# A helical minibinder against a Halobacteriales thioredoxin domain

The target, a thioredoxin domain protein from Halobacteriales, posed a problem of mixed chemistry. Its Trp-Cys-Gly-Pro-Cys active-site motif offered a small nonpolar patch amid charged side chains, amides and exposed backbone. Covering such a surface displaces water, at a cost wherever a polar group is left without a partner.

Target sequence: MTVTLKDFYADWCGPCKTQDPILEELEADWGDVSFEKINVDEEQDVANEYQVRSLPTLIVENDDGIVERFVGVTQREDLEDALQQASA

Starting binder, a 91-residue helical protein: DKEEKAEKLLEKLEKEMEKAAKWHINLFKEQGEVDEEEIEENFENMFELFSDIMSEAAEILLEDEDGEEEFLEYSKEAFEIFEEAFEEVLQ

The predicted pose of the binder on its target:
Amino acid sequence: MTVTLKDFYADWCGPCKTQDPILEELEADWGDVSFEKINVDEEQDVANEYQVRSLPTLIVENDDGIVERFVGVTQREDLEDALQQASA
Amino acid sequence: DKEEKAEKLLEKLEKEMEKAAKWHINLFKEQGEVDEEEIEENFENMFELFSDIMSEAAEILLEDEDGEEEFLEYSKEAFEIFEEAFEEVLQ
Repeated sequence: MTVTLKDFYADWCGPCKTQDPILEELEADWGDVSFEKINVDEEQDVANEYQVRSLPTLIVENDDGIVERFVGVTQREDLEDALQQASA
Repeated sequence: DKEEKAEKLLEKLEKEMEKAAKWHINLFKEQGEVDEEEIEENFENMFELFSDIMSEAAEILLEDEDGEEEFLEYSKEAFEIFEEAFEEVLQ
């Protein structure tokens, strides 16, 4: 089961900077998860595909599809719950 | 040069506000109606960048004894950039 966390962001998005250190700490402990950063100004088609309407948006997905979607700055505990769910 | 540093921040503000406006406009086109809460969140993101740049510019320009007048004029220009970008989003 391939688990991916997509972080949709933009350089003009202030709260996205608050999210970054949370994801860096999480990535250090979850080495089997693919962490992808999607700049919506460069990859708008991907943002539209996932219906991202505000930033930051974090999407946890696996081979079966989207497991959970988070809008706004999201704390580690909620992300870990979603990652565990996606890995199951 | 302090004036050059502040000008580069203003150029960054202009570039990023244009990107934000384009993203919001394309969002309306591609995903249809965007609700009020989503518009407010995107406004807050844009405003936070504006605020960060203004804080950095204040540190640069107000360090000098004569900097208040420069910072006031800078602030007017920066606010016009922000306001114009947000007006495009609201159309």

Every structure and binding outcome here came from computation, with no experimental measurement behind it. Each round edited the working design, meaning the best so far, and was compared with it.

## The active-site motif and its surroundings

Round 1 made N45A and L49F in binder helix 2. N45 had rested against target W12, C13 and P15 and hydrogen-bonded to the L55 backbone, while L49 touched W12. Predicted affinity improved greatly, and this became the working design. A45 kept the packing and made a backbone-to-backbone hydrogen bond with target G14, and F49 reached D11 as well as W12. The smaller alanine may have let the helix settle closer while the ring covered more of the tryptophan, though neither edit was tried alone.

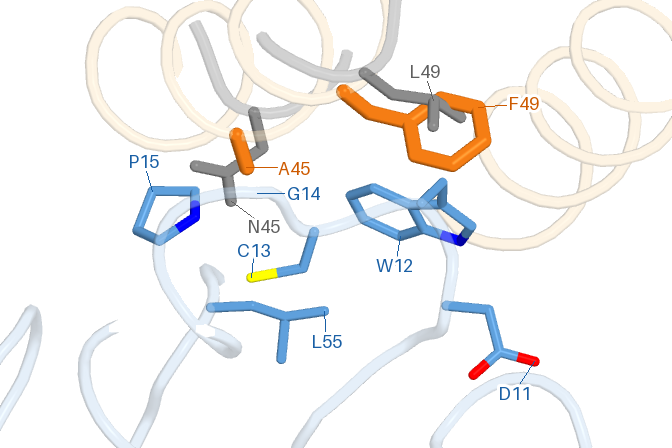
N45A and L49F beside target D11, W12, C13, G14, P15 and L55, with old side chains gray, new ones orange and target residues blue. Each close-up shows one of several predicted models, with close polar atoms joined by dashes; the text goes by what most predictions agree on, which may be fewer bonds.

Round 2 paired E16H in helix 1 with E38Y in helix 2. E16 had touched target W12 near the like-charged D11 and D41, and E38 had formed a salt bridge with target R53. The outcome was a large loss of predicted binding. The variant could not be placed reliably on the target. Removing the salt bridge was a plausible cause, but the histidine may also have contributed.

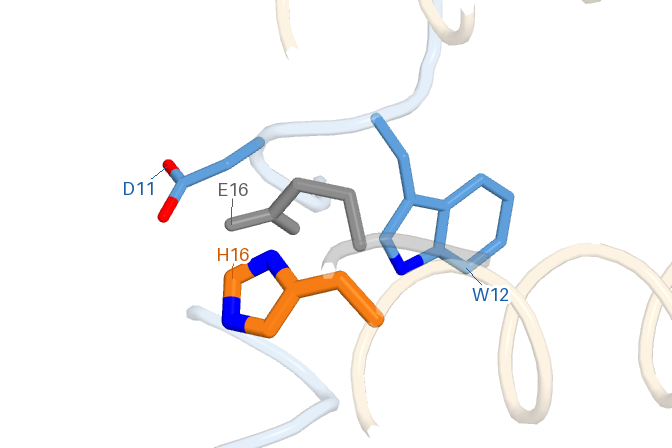
E16H near target D11 and W12.

Round 3 combined Q31S and F49D. Q31, at the end of helix 1, had hydrogen-bonded to target N48 and the V52 backbone and touched Q51 and R53. F49 had covered target D11 and W12. Computed binding fell sharply, and no dependable arrangement emerged. Serine was probably too short for the glutamine's partners, and aspartate put negative charge where a ring had lain beside an acid.

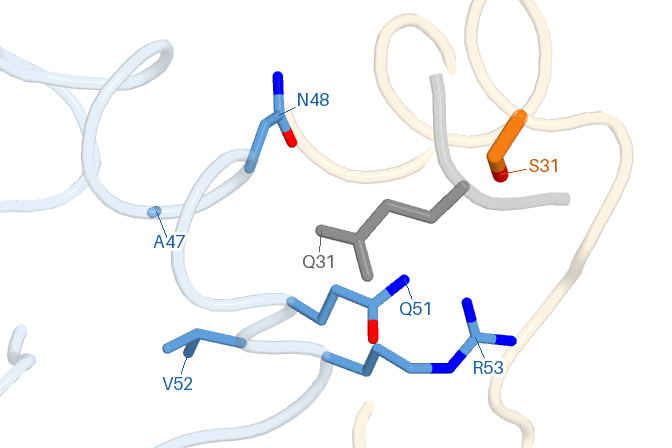
Q31S laid onto the earlier design's pose, with target A47, N48, Q51, V52 and R53.

Round 4 tried E44R and F49E in helix 2, where E44 had only grazed target P15 and F49 lay against D11 and W12. With these edits, binding was expected to weaken greatly. R44 found no lasting partner, and E49 left the tryptophan for a salt bridge with target K17. That ion pair apparently could not replace the nonpolar contact.

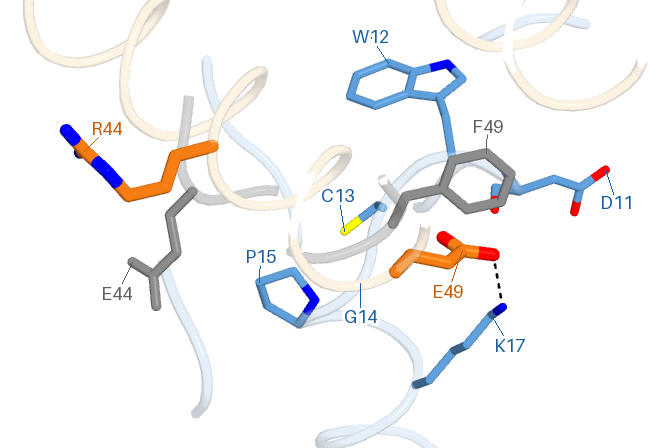
F49E and E44R with target D11, W12, C13, G14, P15 and K17.

Round 5 introduced E16D and H24I in helix 1. Both original residues had touched target W12, with E16 also near D11 and D41. Predicted affinity declined. Neither replacement held on to W12, and D16 still sat near the negative D11. The likely cost was reduced coverage of the tryptophan, with repulsion remaining.

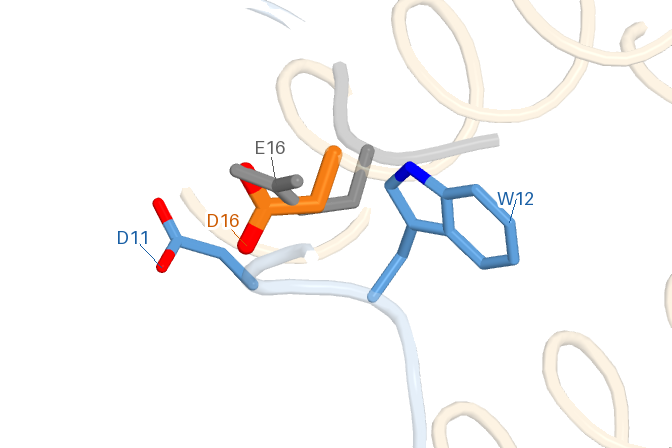
E16D beside target D11 and W12.

Round 6 made K19Y and A20K in helix 1. K19 had leaned on target D41 and A20 on W12. The result was a large drop in modelled binding, with no trustworthy placement. Lysine may have been too bulky for the alanine's space, while tyrosine removed a positive charge from beside an acidic patch.

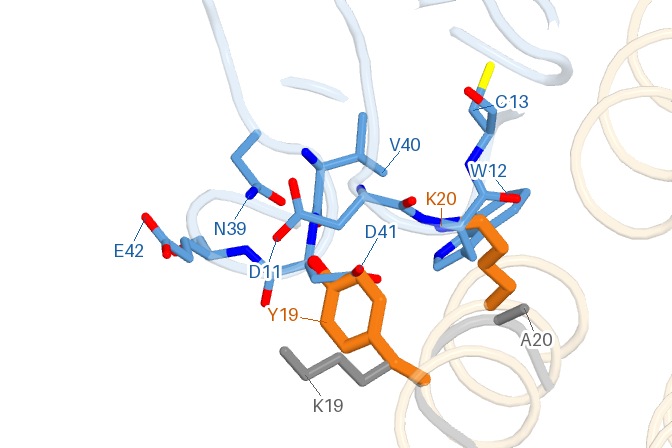
K19Y and A20K laid onto the earlier design's pose, near target D11, W12, V40 and D41.

## Around the target's R53 loop

Round 7 placed E33D and V34I in the loop between binder helices 1 and 2. The backbone of E33 had hydrogen-bonded to target R53, which V34 just brushed. Computed binding showed no real change, and the edits were not kept. D33 had no consistent contact, whereas I34 rested against R53. The loss and gain may have cancelled, or both may have been minor.

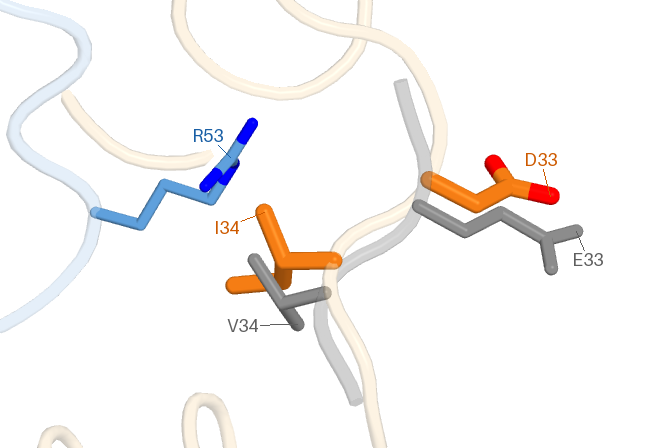
V34I and E33D beside target R53.

Round 8 combined Q31E and E33H. Q31 had linked target N48, Q51, V52 and R53, and E33 had met R53 through its backbone. The pair was predicted to weaken binding. E31 gained a salt bridge with R53 but lost the other partners, and H33 only skimmed the arginine. Glutamate resembles glutamine in shape but cannot donate a side-chain hydrogen bond, which may explain the broken network.

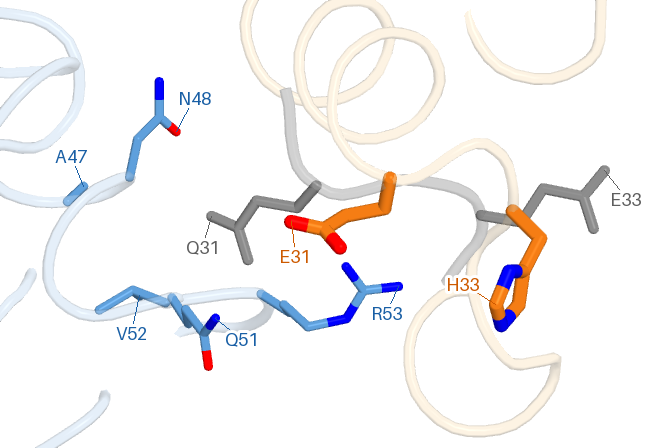
Q31E and E33H with target A47, N48, Q51, V52 and R53.

Round 9 tried Q31M and E38R, replacing the same glutamine and the acid paired with target R53. Predicted affinity was reduced. Both new side chains touched R53, but the hydrogen bonds at position 31 and the salt bridge were gone. Methionine lacks the amide, and R38 set like charges together, so either could have hurt.

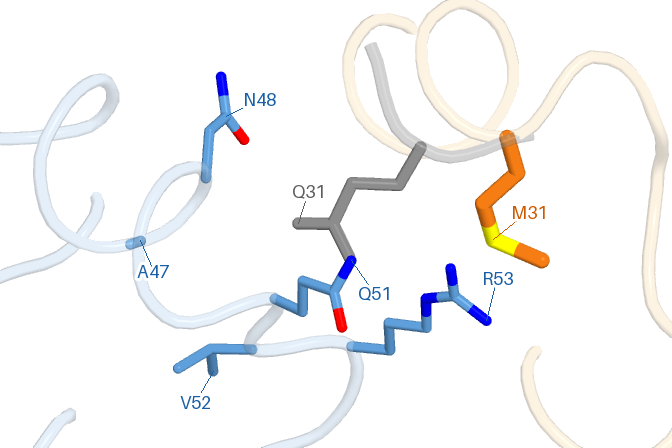
Q31M among target A47, N48, Q51, V52 and R53.

Round 10 paired K19Q with Q31M. K19 had touched target D41, and Q31 had bonded to N48 and the V52 backbone. The outcome was a large predicted loss of binding. Q19 still touched D41, and M31 fitted against target N48, Q51, V52 and R53 without hydrogen bonds. Filling the space was seemingly not enough, although losing the lysine's charge may also have counted.

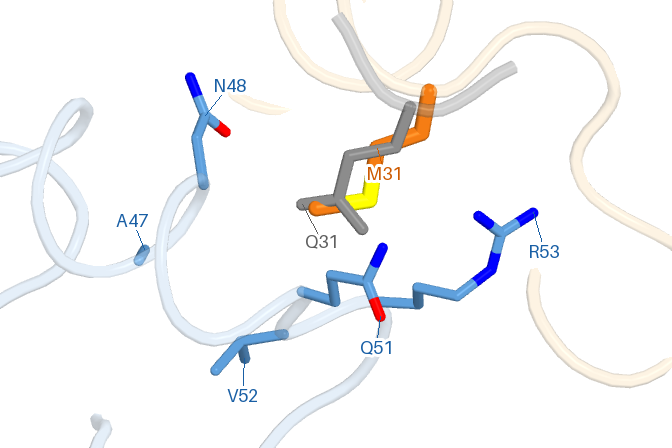
Q31M with target N48, Q51, V52, R53 and nearby A47.

Round 11 made E33P in the binder loop and Y74F in helix 3. E33 had its backbone hydrogen bond to target R53, while Y74 made no sustained target contact. Computed binding rose greatly, and both edits entered the working design. P33 kept the backbone bond, F74 stayed off the interface, and binder K19 gained a salt bridge with target D11. Proline may have stiffened the loop, or phenylalanine may have improved the binder's internal packing. The contacts alone did not explain so large a gain.

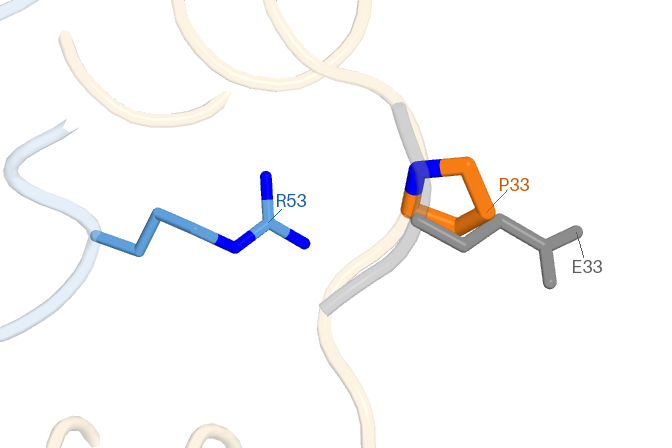
E33P next to target R53.

## Binder helices 2 and 3

Round 12 introduced F71Y and F82M in helix 3, where neither residue had regularly touched the target. With this pair, binding was expected to stay about the same, so the working design stood. The replacements also remained off the interface. Binder W23, Q31, P33 and V34 gained or lost contacts, apparently to little net effect.

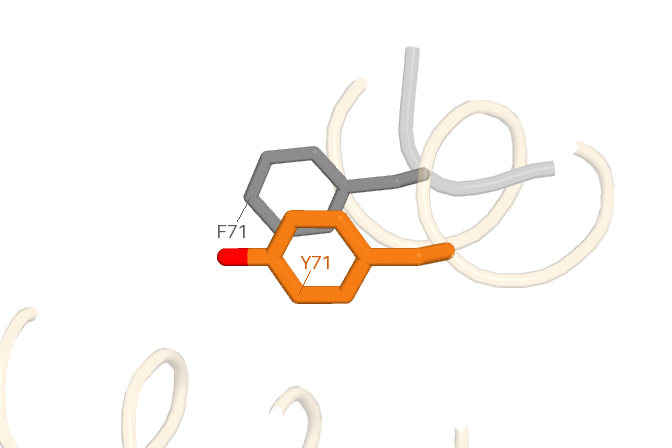
F71Y, with no target residue close enough to be drawn.

Round 13 combined E38R and E48V in helix 2. E38 had paired with target R53, and E48 had lain over G14 and P15. Predicted affinity dropped. V48 retained those contacts, while R38 touched R53 without a salt bridge. As in round 9, charge reversal was the likelier cause, though valine's poor fit to helices could have added to it.

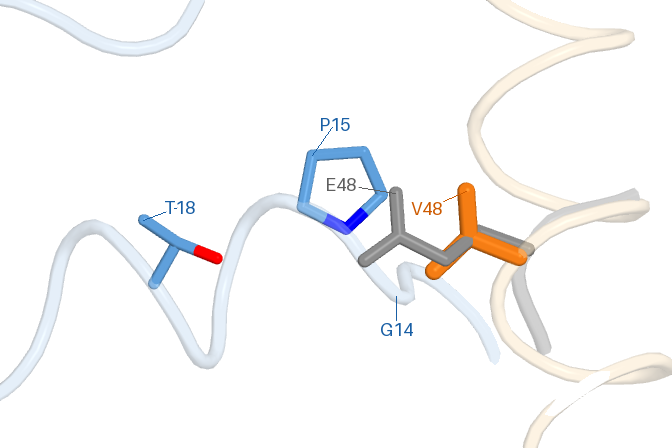
E48V near target G14, P15 and T18.

Round 14 made E41I and F82M. Binder E41 had touched and hydrogen-bonded to target S54, and F82 lay away from the interface. The outcome was a gain in predicted binding, and both edits were carried forward. I41 kept the S54 contact without the hydrogen bond, M82 remained apart from the target, and binder Q31 now hydrogen-bonded to R53 through its side chain. Isoleucine may have spared the cost of partly burying a charge. The neutral round 12 also contained F82M, which pointed toward E41I without isolating it.

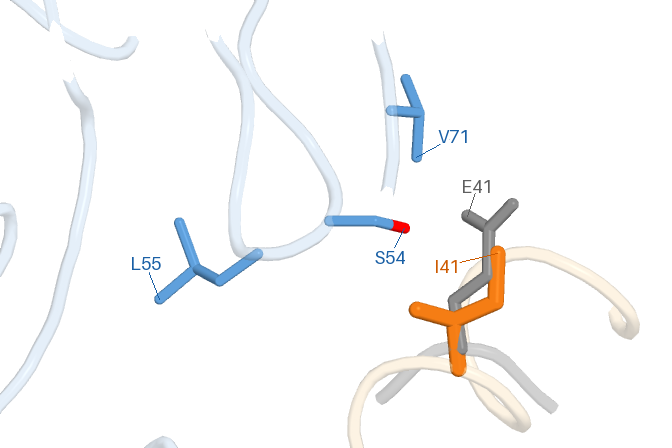
E41I beside target S54, L55 and V71.

## The target backbone from V52 to L55 and the charged rim

Round 15 tried E16F and N42E. E16 had touched target D11 and W12, and N42, in helix 2, had hydrogen-bonded to the backbone of R53 and L55. Computed binding decreased steeply, leaving no credible model of the complex. Glutamate's extra length and missing donor probably suited that backbone poorly, and the ring at position 16 may not have fitted either.

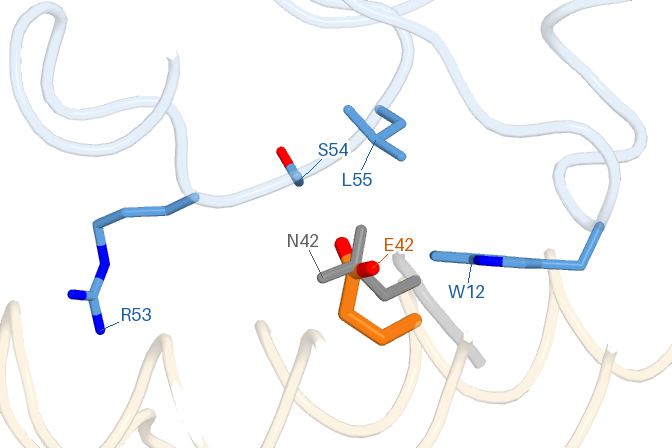
N42E with target W12, R53, S54 and L55.

Round 16 turned two amides into acids with Q31E and N42D. Q31 had hydrogen-bonded to target N48, R53 and the V52 backbone, and N42 to the backbone of R53 and L55. These edits were predicted to weaken binding greatly. E31 touched only R53, forming a salt bridge, while D42 kept the L55 bond but lost the one to R53. Binder D52 also gained a salt bridge with target K17. The lost hydrogen-bond donors seemed to matter more than the new ion pairs.

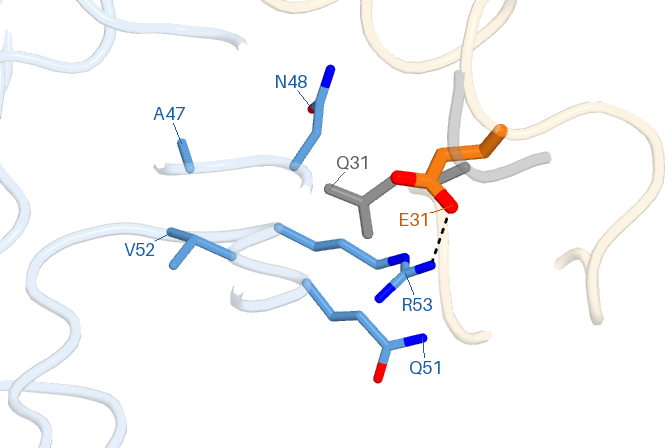
Q31E among target A47, N48, Q51, V52 and R53.

Round 17 paired Q31E with D52L in helix 2. Q31 had held the same network, and D52 had no stable target contact in the working design. Predicted affinity fell far. E31 was left with only the R53 salt bridge, and L52 touched target K17. The glutamine's lost hydrogen bonds were again a likely cause, with leucine offering no evident compensation.

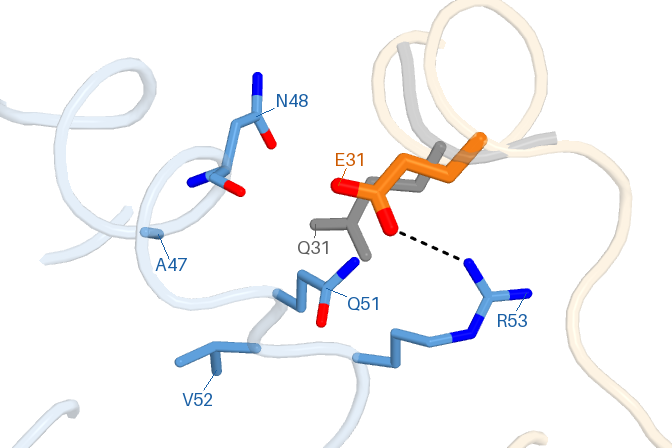
Q31E with target R53 and neighboring A47, N48, Q51 and V52.

## The complete interface

The best design came from round 14 and carried E33P, E41I, N45A, L49F, Y74F and F82M. It was predicted to bind far better than the start, with a confidently modelled interface.

Final binder: DKEEKAEKLLEKLEKEMEKAAKWHINLFKEQGPVDEEEIEINFEAMFEFFSDIMSEAAEILLEDEDGEEEFLEFSKEAFEIMEEAFEEVLQ

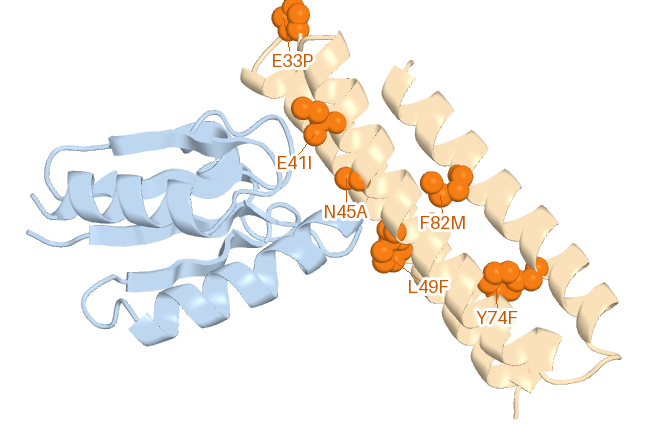
The final complex, with the target pale blue, the binder pale orange and side chains that differ from the start as orange spheres.

## What this target wants from a binder

The predictions favored close coverage of target W12, supplied by binder E16, A20, W23, H24, M46 and F49. The best designs had a small residue at position 45, against target C13, G14 and P15, and an aromatic ring at 49. Binder W23 also reached target V40, Q44 and R53, though it was never varied.

Along target N48 and the V52 to L55 stretch, the predictions favored neutral amides at binder positions 31 and 42, able to both donate and accept hydrogen bonds. They also favored an acid at 38 for target R53 and a lysine at 19 for D11 and D41. Proline at 33 and isoleucine at 41, against target S54, belonged to pairs that improved predicted binding. Since every edit came with a partner, these preferences remain inferences.

The models argued against acids at binder position 49, bulk at 20, positive charge at 38, and replacing either amide, even for a new salt bridge. Binder E16 looked unfavorable beside the target's acids, yet every variant that replaced it was predicted to bind less well.